Side-chain changes in an antibody Fv against a DUF7683 protein

The target was a DUF7683 domain-containing protein, taken as this sequence: MKIIRVLEVWEKGMEGGFVGTLPLSNELPLDFLYSLFAAEQDKPDPEMKLSYLLDEARLEALQPFVEQAVDFSQFDYILSAHGVPDYE

The starting binder was an antibody Fv: VH: QVQLQESGPGLVKPSQTLSLTCSFSGFSLDTDDVAVGWIRQPSGKGLEWLAHINVADGASYNPSLKSRLTISKDTSKNQVSLKITSVTAADTAVYFCAREDEFIRSFDSWGQGTLVTVSS VL: DIQMTQSTSSLSASVGDRVTITCRASQSIENYLNWYQQKPGKAVKLLIYWASYLESGVPSRFSGSGSGTDYTLTISSLQQEDFATYFCQQGFTIRATFGQGTKLEIK

Folding the sequences together gives this model.
């Protein structure tokens, strides 16, 4: 099972709808990503498989790994991992 | 073996808060890469996802109901709770909890469901 | 949000028939499509995940196919225990959505 990392983009607010996904570079190191969410690892997620709502600081830290410019003032972003079968 | 069981009040009056509890075994919302979600089904109708909560306390809600929904967990008791405020007859349904593989985003184990009726 | 549509709400078939149930997404969901079986009085059961992968313990007569927006569940030789309601669900976004279901009835 291969891991593909994306940002889910949602309109801000409780009524916000799904806008689309932004791919994260495959050069994003797992150790960096894990350390970015160190506060959440009291219950460990060593492969970063869970979904995480991003605050502004974490979104800015991930910007180098996203080709598209992010805009925290307009959108909410969720870090997601998608499982893909290895032979496909 | 994974098991989930819903418990709820059976009957709730309009405008009150509906409280549901999911008790589970065979996995941990402390250490496993999973979430627990709530799905409901009005009589003779389809399935409607309501909310989920994962090991990192990440919660997501159905946008059409999210102002009325609160999901929480008690990992020491292996329980997840859902509250729905200001209920109406439209909230009458069978309520299911299910384990979600958040990596594949499939609901691979379900409870049997609990009927909640909103009536005067 | 991504809407899931099952164009057929009920379907009649006989034991031994080949049955195909369809599901369409309002936008591409990149094979993040799951199939479920629901029988009265029983827990809902995952059959197929990621469009075509058979869940452990599910009989091999069940198969899934499709891509993009169009997906199918096939039962190659219908058994008596297969009469149930079948739902598709997208797992492409964190906020899951389900099709309205297809009830498979005996006749």
């Amino acid at each position: 099972m291969k891991i593909i990392r994306v940002l889910e983009v949602w309109e801000k607010g409780m009524e916000g709808g799904f806008v689309g996904t932004l791919p994260l570079s495959n050069e994003l190191p797992l150790d960096f990503l894990y350390s970015l969410f160190a506060a959440e690892q009291d219950k460990p997620d060593p492969e970063m498989k869970l979904s995480y709502l991003l605050d502004e600081a974490r979104l800015e830290a991930l910007q180098p790994f996203v080709e598209q410019a992010v805009d925290f003032s307009q959108f909410d972003y969720i870090l997601s991992a998608h499982g893909v079968p290895d032979y496909e | 073996q994974v098991q989930l069981q819903e418990s709820g009040p059976g009957l709730v009056k309009p405008s009150q808060t509906l409280s549901l509890t999911c008790s589970f075994s065979g996995f941990s919302l402390d250490t496993d890469d999973v979430a627990v979600g709530w799905i409901r089904q009005p009589s003779g109708k389809g399935l409607e996802w309501l909310a989920h909560i994962n090991v990192a306390d990440g919660a997501s809600y159905n946008p059409s109901l999210k102002s009325r929904l609160t999901i929480s967990k008690d990992t020491s008791k292996n329980q997840v709770s859902l509250k729905i405020t200001s209920v109406t007859a439209a909230d009458t349904a069978v309520y299911f909890c299910a384990r979600e593989d958040e990596f594949i985003r499939s609901f691979d184990s379900w409870g049997q469901g609990t009927l909640v009726t909103v009536s005067s | 949000d991504i809407q899931m549509t099952q164009s057929t709400s009920s379907l009649s078939a006989s034991v031994g028939d080949r049955v195909t149930i369809t599901c369409r997404a309002s936008q591409s969901i990149e094979n993040y499509l799951n199939w479920y079986q629901q029988k009265p009085g029983k827990a809902v059961k995952l059959l197929i995940y990621w469009a075509s992968y058979l869940e452990s313990g599910v009989p091999s007569r069940f198969s899934g196919s499709g891509s993009g927006t169009d997906y199918t569940l096939t039962i190659s030789s219908l058994q008596q225990e297969d009469f149930a309601t079948y739902f598709c669900q997208q797992g492409f976004t964190i906020r899951a959505t389900f099709g309205q279901g297809t009830k498979l009835e005996i006749k």

Binder residues are marked HC (heavy chain) or LC (light chain) and numbered sequentially along each chain, not by an antibody scheme. Unmarked residues belong to the target.

The site combined strands and loops. In the starting model, CDR-H3 reached Glu8, Lys49 and the strand from Ser80 to Gly83, while CDR-H2 lay near Leu50 and Ser51. CDR-L3 covered Trp10, Phe18 and His82, and CDR-L2 rested on Pro85. All structures and changes in binding described here were predicted by computation, and none was measured. Each trial altered the best design so far, called the baseline.

In the first trial, LC Thr93Arg produced looser predicted binding than the baseline. The threonine, in CDR-L3, had rested against Trp10 and Phe18, whereas the arginine could not be placed with confidence. A long, charged side chain probably fitted poorly beside these rings.

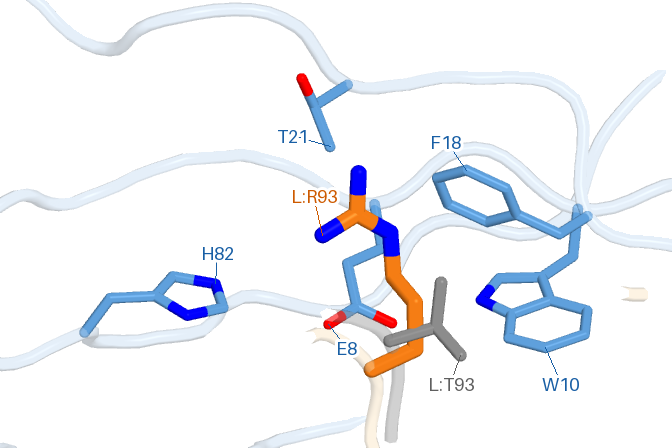
LC Thr93Arg near Trp10 and Phe18, with the old side chain gray, the new one orange and target residues blue. The close-ups each come from a single predicted structure, whose polar contacts are dashed; some don't hold up in repeat predictions, and the text doesn't count them.

HC Arg105Lys, in CDR-H3, tied with the baseline in predicted binding and was not kept. Arginine had formed a salt bridge with Glu8 and hydrogen bonds to Ser51 and Ser80. Lysine bonded to the backbone of Ala81 instead, suggesting that another flexible, positive side chain could serve through different partners.

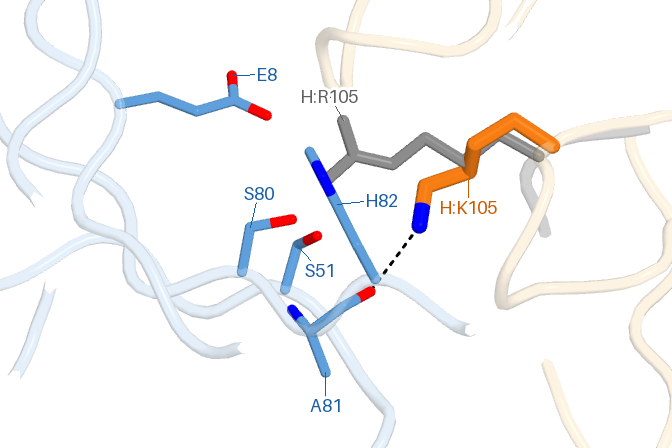
HC Arg105Lys with Glu8, Ser51, Ser80 and Ala81.

Carrying HC Phe103Glu, the modelled complex appeared far more stable than the baseline. This CDR-H3 phenylalanine had touched Met1, Ile3, Lys49 and Ala81 through Gly83. Glutamate gave up much of that packing, but kept the backbone hydrogen bond with Gly83 and formed a salt bridge with Lys49. HC Ile104 and LC Tyr32 also gained contacts with Gly83. Pairing with the lysine's charge was apparently worth more than broad aromatic contact, and the variant became the baseline.

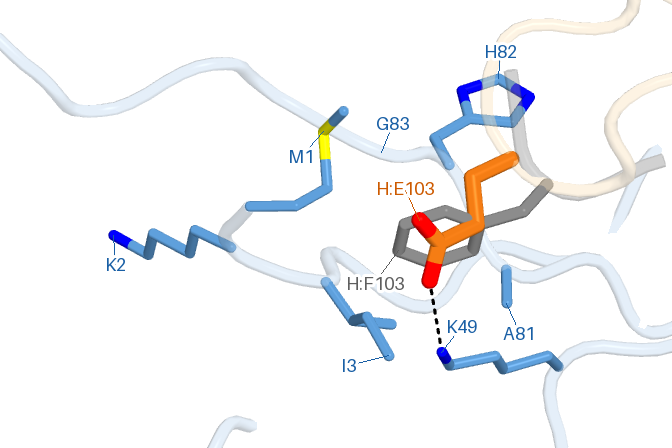
HC Phe103Glu with Met1, Ile3, Lys49 and Gly83.

The next trial, LC Phe92Tyr in CDR-L3, neither raised nor lowered the predicted affinity. Either ring lay against Phe18, Thr21 and His82. The new hydroxyl bonded to Thr21, while LC Ile94 lost contact with Ile78. A hydrogen bond may gain little when it replaces one to water. Phenylalanine stayed.

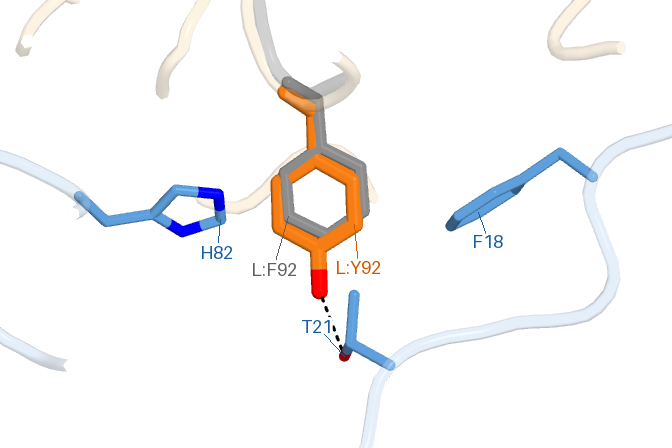
LC Phe92Tyr with Phe18, Thr21 and His82.

Computed binding strength for LC Arg95Asp was far lower than for the baseline. The arginine, in CDR-L3, had lain against Trp10 and donated a hydrogen bond to the backbone of Gly16. Aspartate had no well-defined position. Short, negative and lacking a side-chain donor, it probably could replace neither interaction.

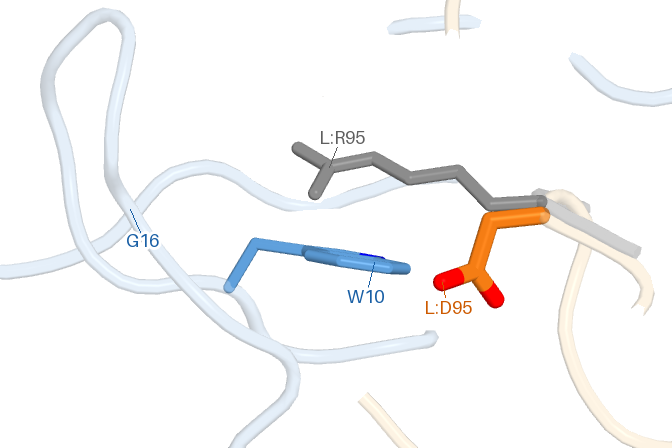
LC Arg95Asp with Trp10 and Gly16.

HC Glu102Phe, in CDR-H3, lost to the baseline in predicted binding. Glutamate had touched Leu50, and the ring reached Lys49 as well. Its neighbours shifted, however: HC Glu103 traded packing against Lys49 for Met1 and Gly83, and HC Ile104 left Gly83. The rigid ring may have disturbed the loop more than a new salt bridge between HC Asp33 and Lys49 could repay.

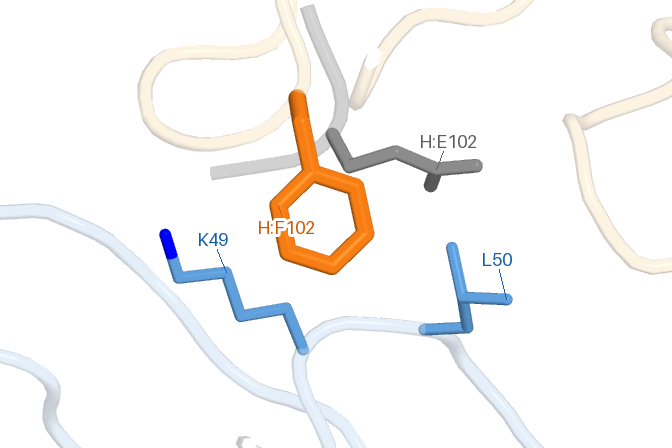
HC Glu102Phe with Lys49 and Leu50.

HC Glu102Leu/LC Tyr53Arg produced tighter predicted binding and became the baseline. The leucine only grazed Leu50 and Ala81. In CDR-L2, tyrosine had contacted Pro85 and Tyr87, whereas arginine kept Pro85 and bonded to the backbone of Asp86. That bond may have helped, as may a more positive charge facing an acidic target. Because the changes came together, neither could be credited alone.

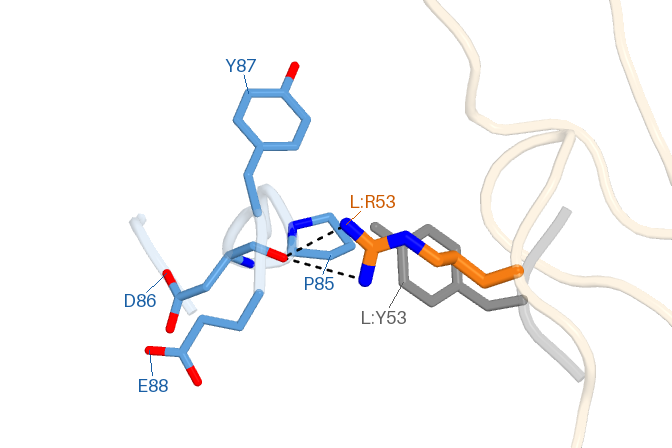
LC Tyr53Arg with Pro85, Asp86, Tyr87 and Glu88.

With HC Ile104His, the predicted advantage went to the baseline by a wide margin. Isoleucine had sat against Met1 and Pro85, but histidine made no lasting contact with the target. Next to it, HC Glu103 lost its salt bridge with Lys49 and its backbone bond with Gly83. Although HC Asp32 now paired with Lys49, the result suggested that the hydrophobic isoleucine helped hold CDR-H3 in place.

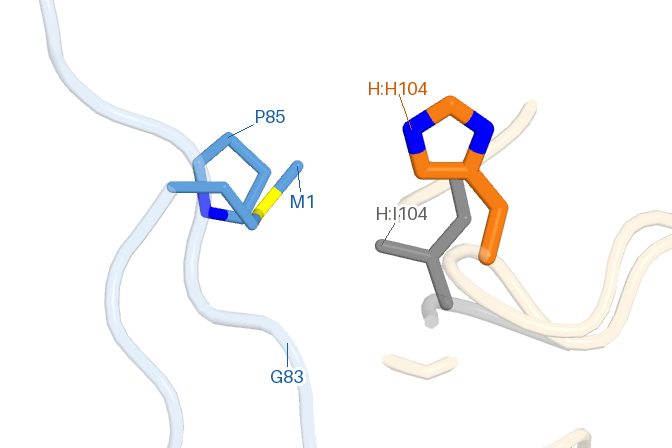
HC Ile104His with Met1, Gly83 and Pro85.

Carrying LC Tyr32Thr, the modelled complex appeared much less stable than the baseline. This CDR-L1 tyrosine had covered His82 and Gly83 and bonded to the Gly83 backbone. Threonine scarcely reached His82, and LC Phe92 also lost its packing there. The smaller side chain seemed too short to span the gap to the strand.

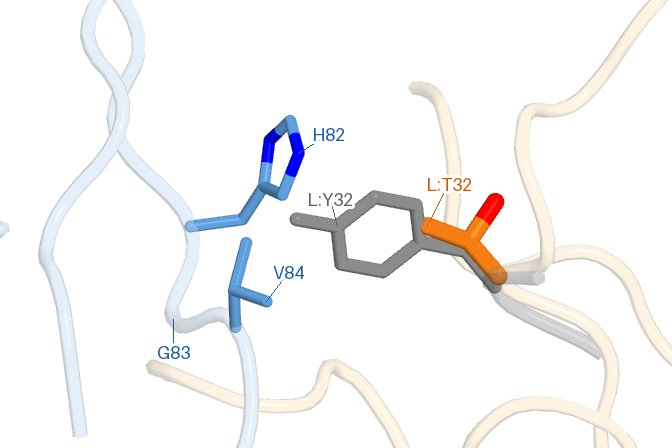
LC Tyr32Thr with His82, Gly83 and Val84.

LC Thr93Ile sharply lowered the predicted affinity relative to the baseline. Isoleucine still touched Trp10 and Phe18 and added Glu8, but LC Phe92 came away from Phe18. Taken with the arginine trial, this suggested limited room at the position, so that a larger residue could add contact and still spoil the fit.

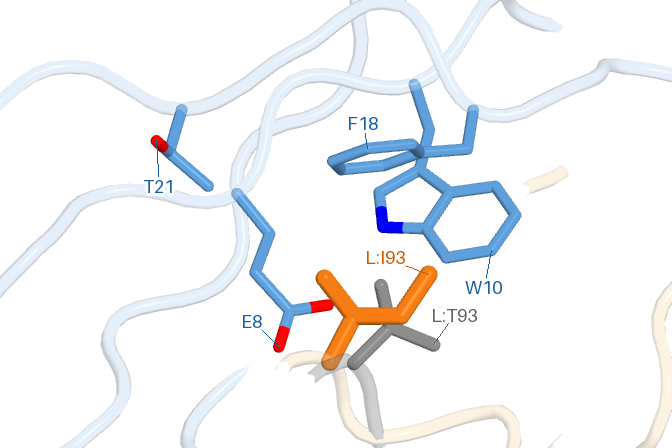
LC Thr93Ile with Glu8, Trp10, Phe18 and Thr21.

Computed binding strength for HC Ser60Trp was higher than for the baseline. The serine, in CDR-H2, had made no consistent contact. Tryptophan spread across Ser51, Tyr52, Leu53 and Ile78, and LC Arg95 gained packing and a backbone hydrogen bond at Met14. The broad indole probably buried a partly hydrophobic surface beyond the reach of serine. The change was carried forward.

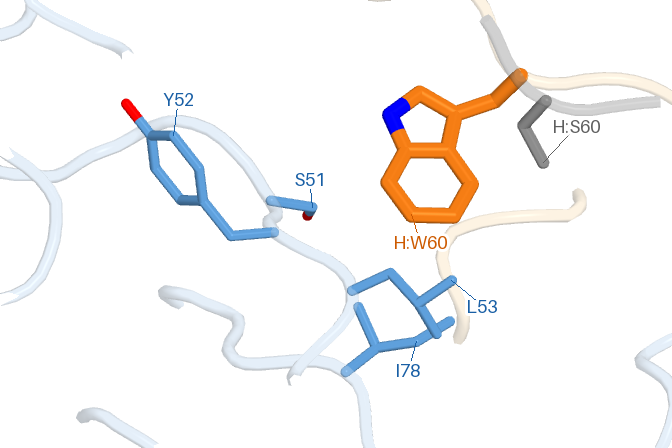
HC Ser60Trp with Ser51, Tyr52, Leu53 and Ile78.

LC Gln27Asn/LC Arg53Leu was neutral for predicted binding and was not kept. In CDR-L1, asparagine touched Phe18 as glutamine had. Leucine stayed on Pro85 without arginine's bond to Asp86, and LC Arg95 left Met14. Those lost contacts seemed dispensable, unless one change had offset the other.

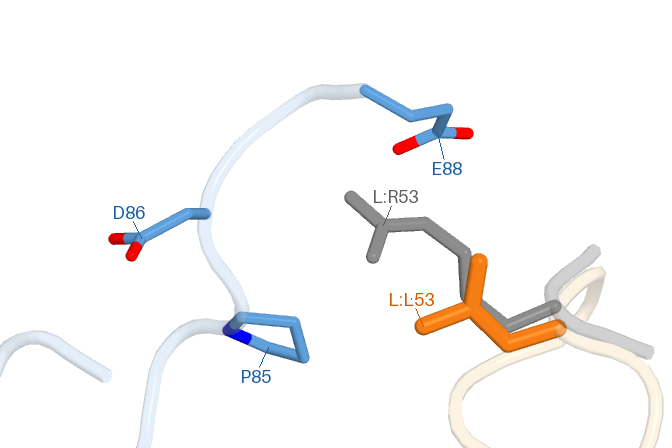
LC Arg53Leu with Pro85, Asp86 and Glu88.

HC Glu103Asp produced predicted binding about equal to that of the baseline, which remained in place. The shorter acid no longer packed against Lys49, yet preserved the salt bridge to it, the contact with Met1 and the backbone bond with Gly83. Charge appeared to matter more here than exact length.

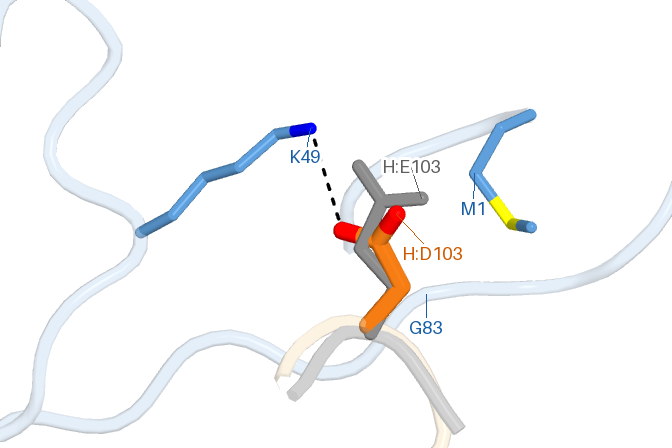
HC Glu103Asp with Met1, Lys49 and Gly83.

HC Leu102Met against the baseline was a predicted tie, so leucine stayed. Each side chain only brushed Leu50 and Ala81, although contact with Lys49 passed from HC Asp32 to HC Asp33. With so little direct contact, similarly sized nonpolar residues seemed interchangeable.

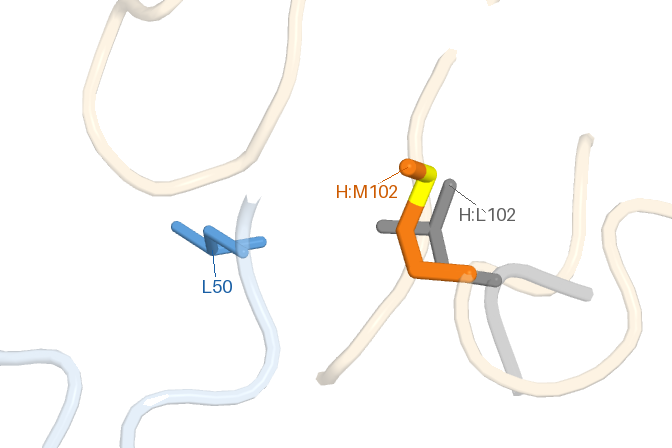
HC Leu102Met with Leu50.

Carrying HC Trp60Asn/LC Arg53Tyr, the modelled complex appeared far less stable than the baseline. Asparagine retained none of tryptophan's packing, and tyrosine touched Pro85 without bonding to Asp86. HC Ile104 also left Pro85, and LC Arg95 left Met14. The earlier gain from tryptophan made its removal a likely contributor, but this trial did not separate the changes.

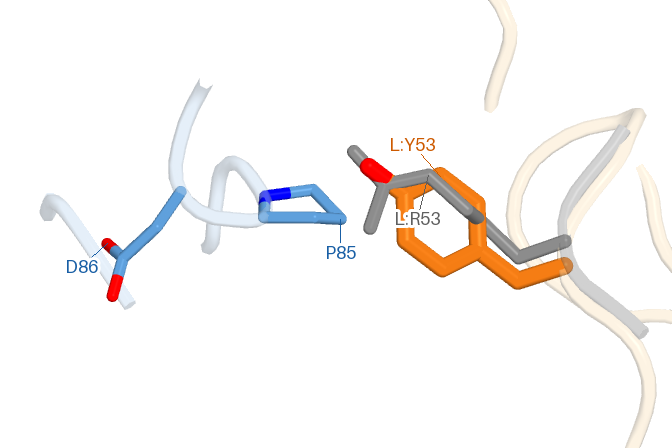
LC Arg53Tyr with Pro85 and Asp86.

HC Arg105Phe/LC Ile94Leu lowered the predicted affinity relative to the baseline. Phenylalanine leaned on His82, giving up arginine's polar links to Glu8, Ser51 and Ser80. In CDR-L3, leucine kept the hydrogen bond from its backbone to Glu8 but lost isoleucine's packing against Glu8 and Ser51. Either change could have been responsible.

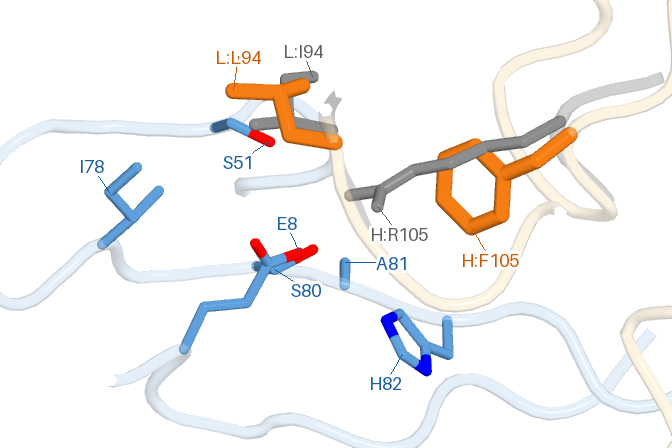
HC Arg105Phe/LC Ile94Leu with Glu8, Ser51, Ile78, Ser80 and His82.

Computed binding strength for LC Ile94Leu alone was lower than for the baseline. The backbone bond to Glu8 and the contact with Ser51 survived, but packing moved from Glu8 to Ile78. Elsewhere, HC Asp32 left Lys49 and Leu50, and LC Arg95 lost its bond to Met14. As the residues are isomers, the position of the branch probably mattered. The preceding loss therefore could not be assigned to HC Arg105Phe.

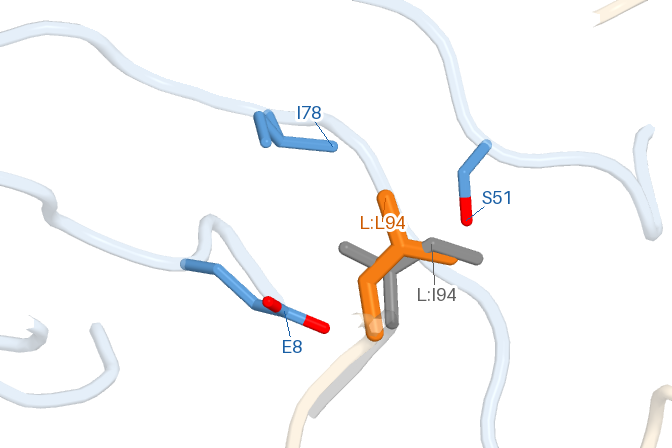
LC Ile94Leu with Glu8, Ser51 and Ile78.

The best design carried HC Ser60Trp/HC Glu102Leu/HC Phe103Glu/LC Tyr53Arg. It was predicted to bind far better than the starting Fv, and its interface was modelled with confidence.

Its sequence was: VH: QVQLQESGPGLVKPSQTLSLTCSFSGFSLDTDDVAVGWIRQPSGKGLEWLAHINVADGAWYNPSLKSRLTISKDTSKNQVSLKITSVTAADTAVYFCAREDLEIRSFDSWGQGTLVTVSS VL: DIQMTQSTSSLSASVGDRVTITCRASQSIENYLNWYQQKPGKAVKLLIYWASRLESGVPSRFSGSGSGTDYTLTISSLQQEDFATYFCQQGFTIRATFGQGTKLEIK

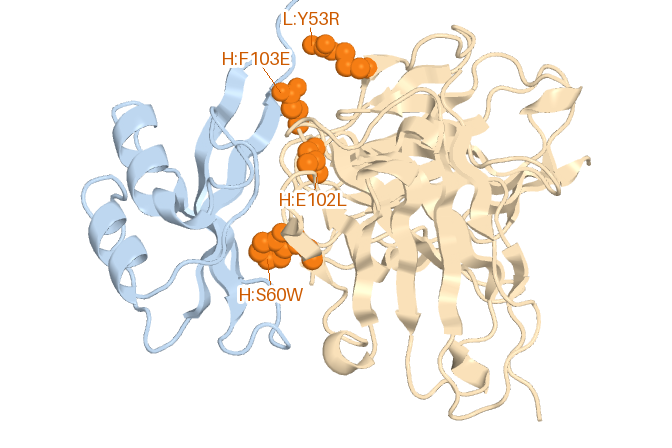
The whole final complex, with the target pale blue, the binder pale orange and side chains that differ from the start as orange spheres.

On the heavy chain, the predictions favored an acid at HC 103, either glutamate or aspartate, to pair with Lys49 while the backbone bonded to Gly83. They favored hydrophobic isoleucine at HC 104 against Met1 and Pro85, and tryptophan at HC 60 across Tyr52, Leu53 and Ile78. Arginine or lysine served at HC 105, and leucine or methionine at HC 102.

On the light chain, they favored tyrosine at LC 32 to reach His82 and Gly83. Along CDR-L3, the preferred pattern was phenylalanine or tyrosine at LC 92, small threonine at LC 93, beta-branched isoleucine at LC 94 and arginine at LC 95 against Trp10. Arginine at LC 53 belonged to an improving pair, but its own contribution remained uncertain.

The changes to avoid, by these predictions, were phenylalanine at HC 102 or HC 103, histidine at HC 104, a short side chain at HC 60 or LC 32, extra bulk at LC 93, leucine at LC 94 and an acid at LC 95. Added contact alone was a poor guide, since the favored side chains matched the local charge and shape while leaving their neighbours' main interactions intact.